# Shaping a minibinder against an anti-sigma factor antagonist

The surface this binder covers, on an anti-sigma factor antagonist from Bacteroidota, is mostly helical. Leucine, isoleucine and valine side chains lie among small serines, with charged residues nearby. The binder is a helical miniprotein of 64 residues.

Target sequence: MKYELEEQDKYTIITLKQEKVDSSIAPDIKSKLVKMHAEGVGNLVIDLADVKYMDSSGLSALLVGNRLFTEDGGDFILCNISDHVMKLINISQLDKVLSIVQNKEEAVDLVYMNELEREFKKENPDGE

Starting binder: MSAAEQERADKALEAFFDFVLEIADRESTPEDLRRLGEMMAELRQYYSREEFDRLFAGVYEAFQ

Backbone model:
Amino acid sequence: MKYELEEQDKYTIITLKQEKVDSSIAPDIKSKLVKMHAEGVGNLVIDLADVKYMDSSGLSALLVGNRLFTEDGGDFILCNISDHVMKLINISQLDKVLSIVQNKEEAVDLVYMNELEREFKKENPDGE
Amino acid sequence: MSAAEQERADKALEAFFDFVLEIADRESTPEDLRRLGEMMAELRQYYSREEFDRLFAGVYEAFQ
């Protein structure tokens, strides 16, 4: 599959350079997500700007990634989602599970906000 | 979880989303709800109760 990576200290952005995310590439996406997590990526942003079509295989791959990154307390954030993909997410009730923002800039802001909240909770475990 | 068990779980999840997307464009029938319940019962084998509830609790309600 085709993709671009932007790697930074607190996050990685993977931009999927695929117009269709279906069963032909979903296994490759799952493998890449597992590899990035195993290599120490804690916060991941998925840029879907080029993705026009997705099916159940693609949705399944996104859930696998969400589980991987959020089980360790990290972020898994989707951005630049097309109307078609958003409709699938809503129909599948994944809008209540996945973190979705408008664009890359908002995704990065959310990563930093969540990192600050996690640091605050570590310093104030009983906090309110 | 073994590699074989994980592949079965992934296929079950894909089949579940296939069905959800299929019935979303029409009125659900009692048979659709029965089929959905069977698929969710299968998924329970591969997910903890907490994961299952978080990921799938709203789906049944959305199609009633």

Binder helix 1 runs past target residues K30, S56, S60, L63 and I91, while helix 3 meets R67, Q93 and V97. Each trial mutates the best design so far, called the template, and is compared with it. All structures and binding effects here are computed predictions, which may be mistaken.

## Trial 1: E14A, F17L and V59I

With E14A, F17L and V59I, the binder is predicted to bind worse. In the template, E14 forms a salt bridge with target K30, F17 nestles among target residues including L59, L63 and L94, and V59 touches target Q93. The variant has no reliable pose. Losing a charge pair and an aromatic ring could both matter, but the mutations cannot be judged separately.

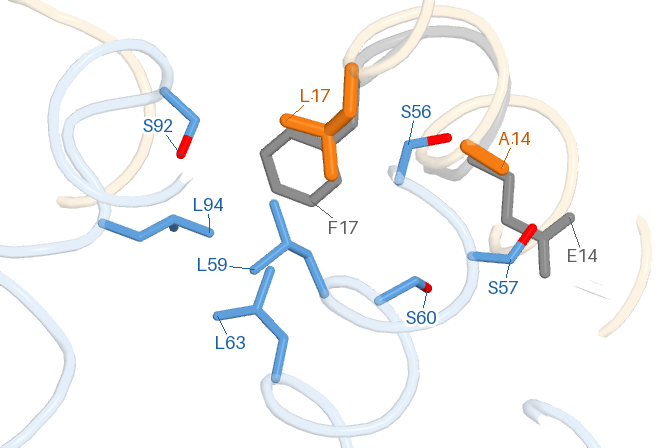
F17L and E14A near target S57, L59, L63 and L94, with old side chains in gray, new ones in orange and target residues in blue. These views use one predicted model apiece and draw its polar contacts as dashes; the description keeps to bonds found in a majority of the models.

## Trial 2: L21V

L21V is disfavored by the calculation. Leucine in helix 1 rests against target L88 and I91, and with valine the complex cannot be placed confidently. Valine is shorter and less suited to helices, so it may fail to reach these hydrophobic partners.

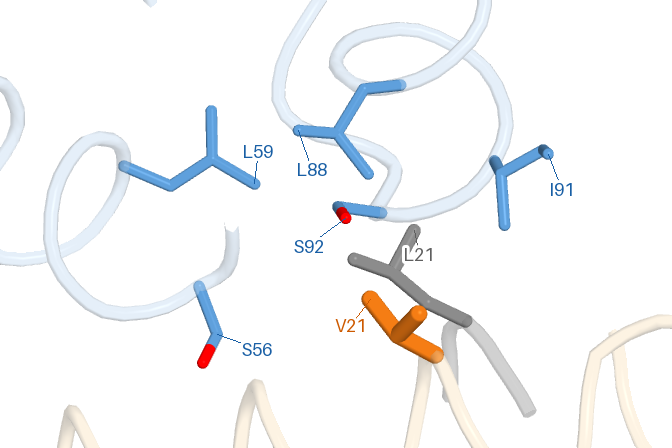
L21V beside target L59, L88 and I91.

## Trial 3: L55F

The L55F variant is expected to be a much stronger binder. Leucine in helix 3 touches only target V97, whereas phenylalanine also reaches L63. The ring probably covers hydrophobic surface that leucine leaves open, outweighing the packing lost between binder E51 and target R67. L55F enters the template.

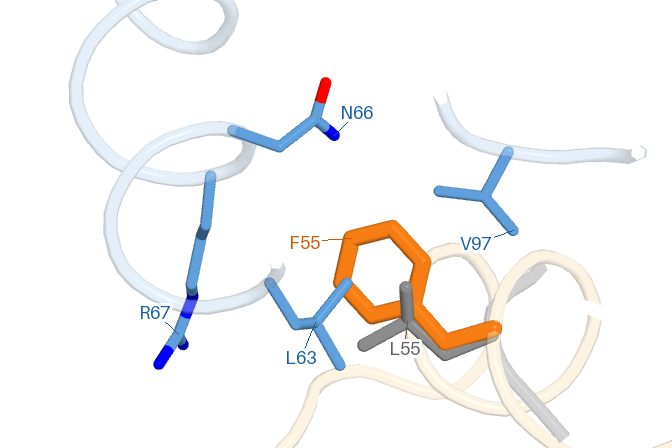
L55F with target L63, R67 and V97.

## Trial 4: L21A

L21A is predicted to bind far worse. In the current template, L21 contacts target S56, L59, L88 and I91; the alanine variant yields no dependable pose. A lone methyl group would leave much of that space empty, consistent with the result for valine.

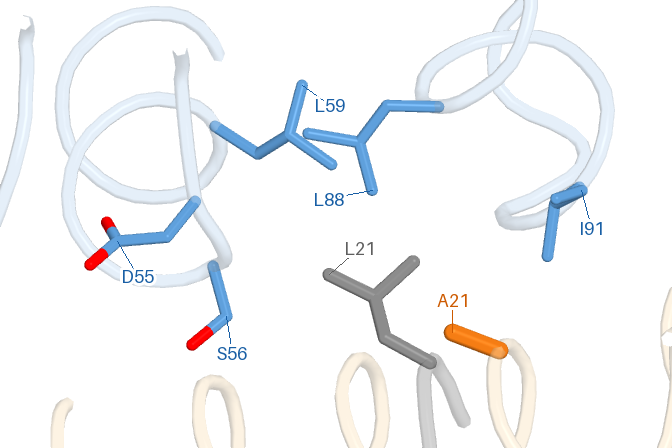
L21A facing target S56, L59, L88 and I91.

## Trial 5: A57G, G58P and A62K

The calculation favors A57G, G58P and A62K together. In helix 3, position 57 makes no lasting target contact either way. G58 only grazes target Q93, while proline lies against both Q93 and K96. Lysine at 62 keeps alanine's contact with Q93 and adds a hydrogen bond to the backbone of target I91.

Either new interaction could help, and glycine and proline may also reshape the helix, so no single mutation earns the credit. All three are carried forward.

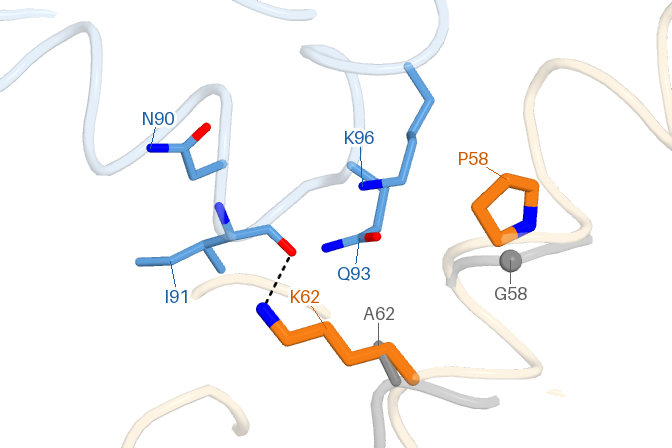
A62K and G58P near target I91, Q93 and K96.

## Trial 6: L21N, F55V and F56L

Combining L21N, F55V and F56L gives what is expected to be a much weaker binder. No trustworthy pose emerges. Asparagine brings a polar amide to the site of target L59, L88 and I91, while the other mutations remove two rings that lie on target L63. Any of these could be costly.

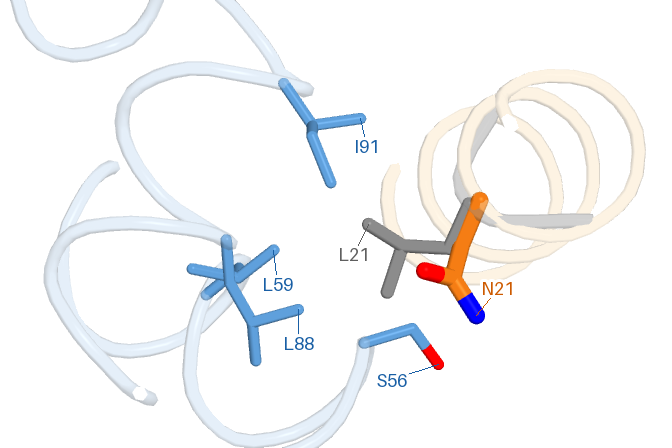
L21N, laid onto the template's pose, with target L59, L88 and I91.

## Trial 7: D10Y, D18Q and F55K

D10Y, D18Q and F55K are strongly disfavored by the calculation. In the template, D10 pairs with target K30, D18 touches target S56, and F55 covers target L63 and V97. The variant's placement is uncertain. A charged lysine on that nonpolar patch is a plausible liability, although its effect is not isolated.

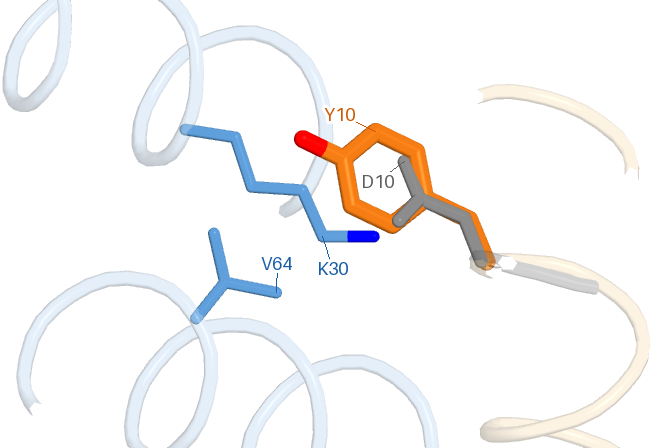
D10Y, overlaid on the template's pose, near target K30 and V64.

## Trial 8: D10N, F17M and F56L

A design carrying D10N, F17M and F56L is predicted to bind much worse. Neutral N10 loses the salt bridge to target K30. M17 retains target L63 and L94 but gives up S56, L59, S60 and S92, and L56 scarcely reaches target L63.

Binder E14 also loses its salt bridge, and L21 its contact with target L88. Despite some new contacts nearby, the pattern suggests a looser fit along helix 1, with no single cause established.

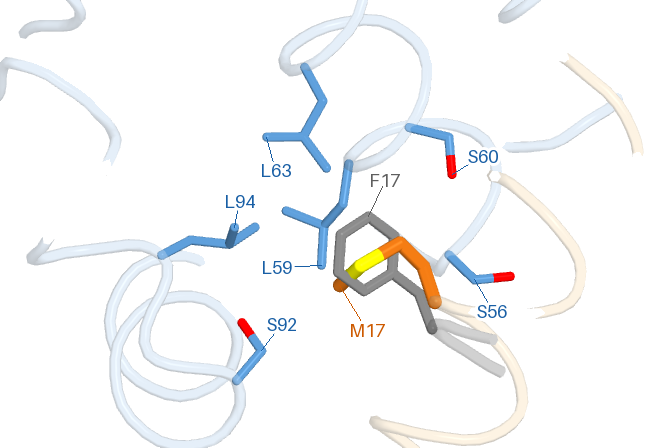
F17M among target S56, L59, S60, L63 and L94.

## Trial 9: D10W, A24L and K62W

The variant with D10W, A24L and K62W is expected to be a far weaker binder. All three side chains grow, replacing the salt bridge to target K30, alanine's contact with target I91 and lysine's hydrogen bond to the I91 backbone. Crowding is possible, but without a credible pose the contacts cannot explain the result.

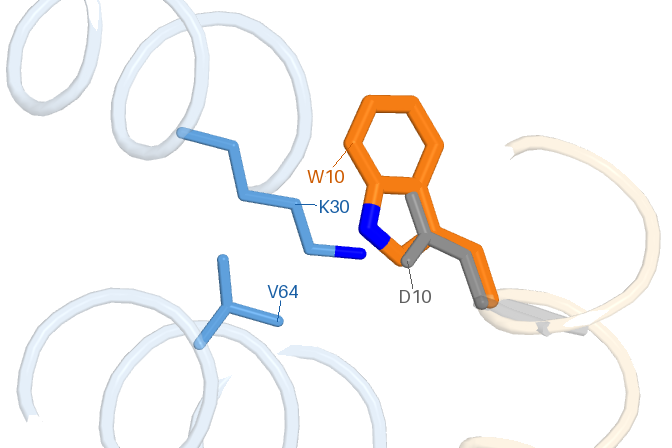
D10W, superimposed on the template's pose, near target K30 and V64.

## Trial 10: L21F

L21F is predicted to bind worse. Phenylalanine touches the same target residues as leucine, but binder F17 loses target L63 while binder V59 gains target S92. The ring may nudge the binder out of its best fit. With smaller residues also disfavored, this site appears to select for leucine's size and shape.

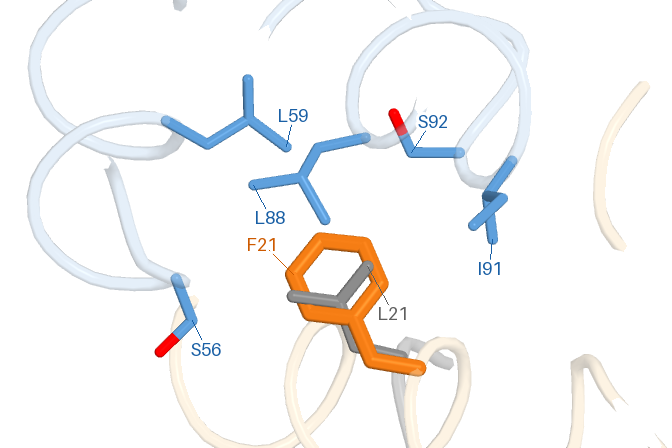
L21F against target S56, L59, L88 and I91.

## Trial 11: V59A

The calculation disfavors V59A. Both valine and alanine contact target Q93 from helix 3, so the contacts offer no clear explanation. Alanine may simply bury less surface.

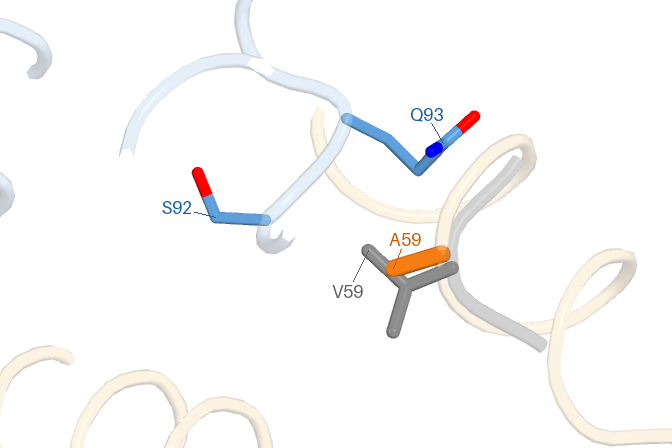
V59A beside target S92 and Q93.

## Trial 12: F17W, F55M and F56M

Together, F17W, F55M and F56M are predicted to make the design bind far worse. All three phenylalanines touch target L63 in the template, and the variant finds no convincing pose. Tryptophan may be too bulky and flexible methionines may pack less firmly. Keeping these positions hydrophobic is apparently not enough.

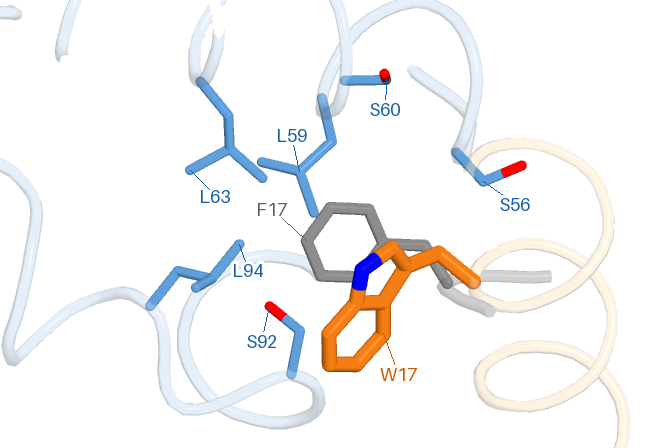
F17W with target L59, S60, L63 and L94.

## Trial 13: Y47L

Y47L is expected to yield a much weaker binder. Tyrosine, in the loop before helix 3, lies against target R67, which leucine only brushes. Also lost are binder Y46's backbone hydrogen bond to R67, F56's contact with target L63 and K62's hydrogen bond to target I91. An aromatic face suits arginine's flat, charged end, and this pairing may steady the wider interface.

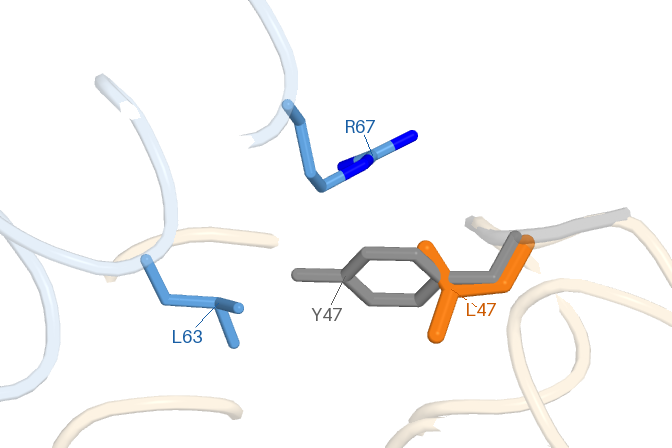
Y47L near target L63 and R67.

## Trial 14: F55W

F55W is disfavored by the calculation. Tryptophan keeps target L63 and V97 and adds R67, but binder Y46 loses its backbone hydrogen bond to that arginine. The larger ring may disturb this arrangement, suggesting that phenylalanine, between leucine and tryptophan in size, already fills the site.

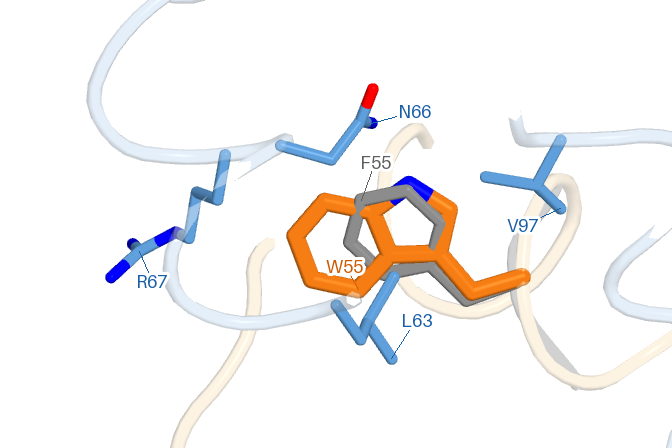
F55W with target L63, R67 and V97.

## Trial 15: D10W

On its own, D10W is predicted to bind better. Aspartate offers a salt bridge to target K30, whereas tryptophan spreads across target A26, P27, K30, S60, A61 and V64. Binder E14 loses its own salt bridge to K30 but gains a backbone hydrogen bond to target S60.

Burying this broad patch probably repays the lost charge pairs, which are often worth little when exposed to water. The setback in trial 9 therefore likely involves A24L, K62W or both. D10W joins the template.

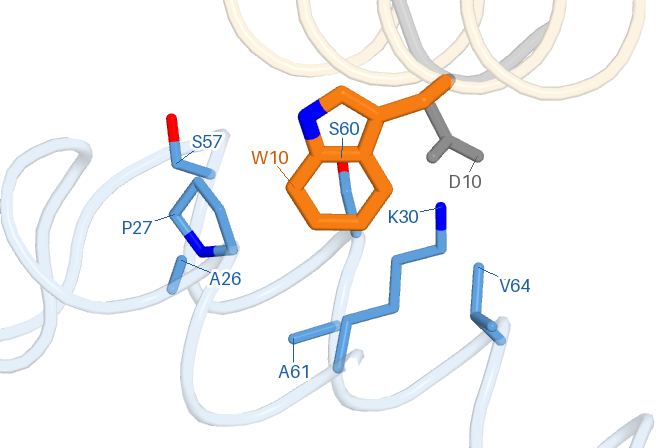
D10W over target A26, P27, K30, S60, A61 and V64.

## Trial 16: W10T

With W10T, the design is expected to be a far weaker binder. Threonine leaves tryptophan's patch uncovered and makes only glancing contact with target K30. Binder E14 loses its hydrogen bonds to target S57 and S60. Threonine supplies neither the ring's surface nor aspartate's charge, which may explain the large drop.

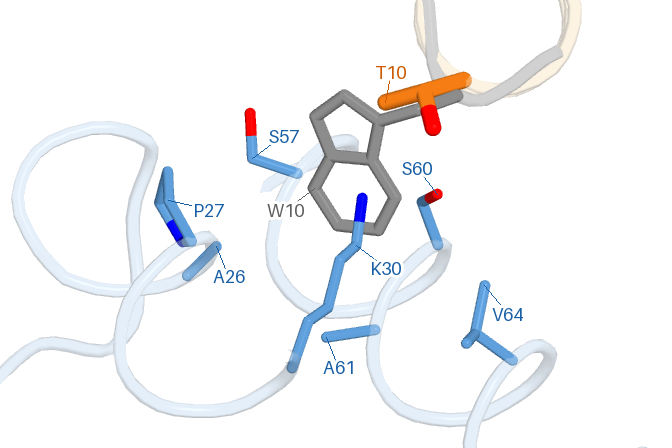
W10T near target P27, K30, S60 and V64.

## Trial 17: E51T

E51T is predicted to bind about as well as the template. Glutamate in helix 3 forms a salt bridge with target R67 but sits near the like charge of target E71. Threonine, which just skims E71, removes both attraction and repulsion, and the two may cancel. The template keeps E51.

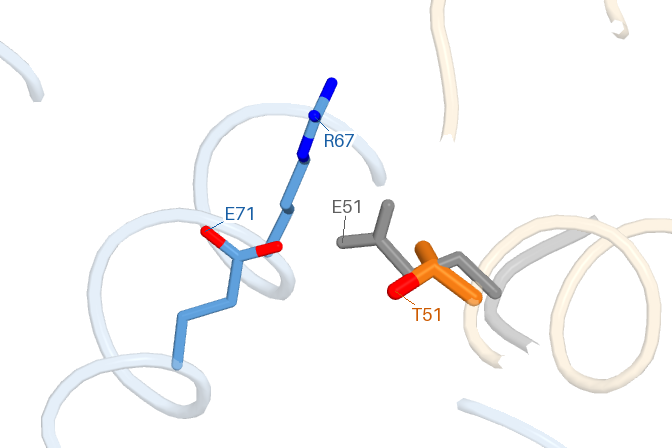
E51T beside target R67 and E71.

## What the target asks of a binder

The best design is that of trial 15, carrying D10W, L55F, A57G, G58P and A62K. Its interface is modelled with confidence, and it is predicted to bind far better than the starting binder.

Final binder: MSAAEQERAWKALEAFFDFVLEIADRESTPEDLRRLGEMMAELRQYYSREEFDRFFGPVYEKFQ

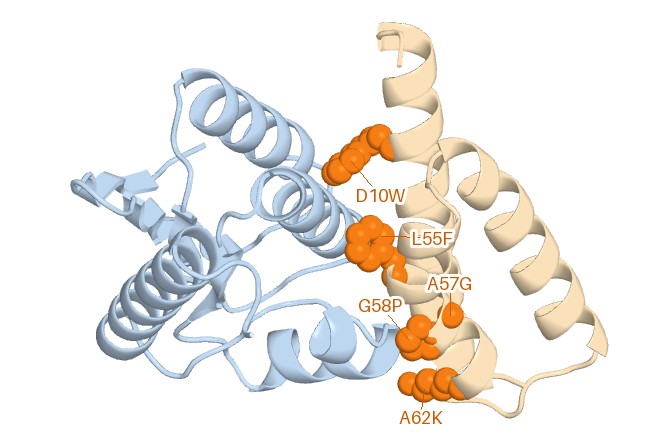
The final complex, with the target in pale blue, the binder in pale orange and side chains that differ from the start as orange spheres.

The predictions favor closely fitted hydrophobic and aromatic side chains. On binder helix 1, they favor tryptophan at 10 for the patch between target P27 and V64, and leucine at 21 against target L59, L88 and I91. On helix 3, they favor phenylalanine at 55 across target L63 and V97, and valine over alanine at 59. In the loop, tyrosine at 47 suits target R67.

Binder F17 and F56, both on target L63, look worth keeping, though they are only tested in combinations. Likewise, G57, P58 and K62 are supported only as a set, with the latter two meeting target Q93.

The calculations argue against shrinking the side chains at 21, 47, 55 and 59, against enlarging L21 or F55, and against threonine at 10. Salt bridges appear more negotiable: the one at 51 can go with little predicted change, and those to target K30 can be traded for broad aromatic packing.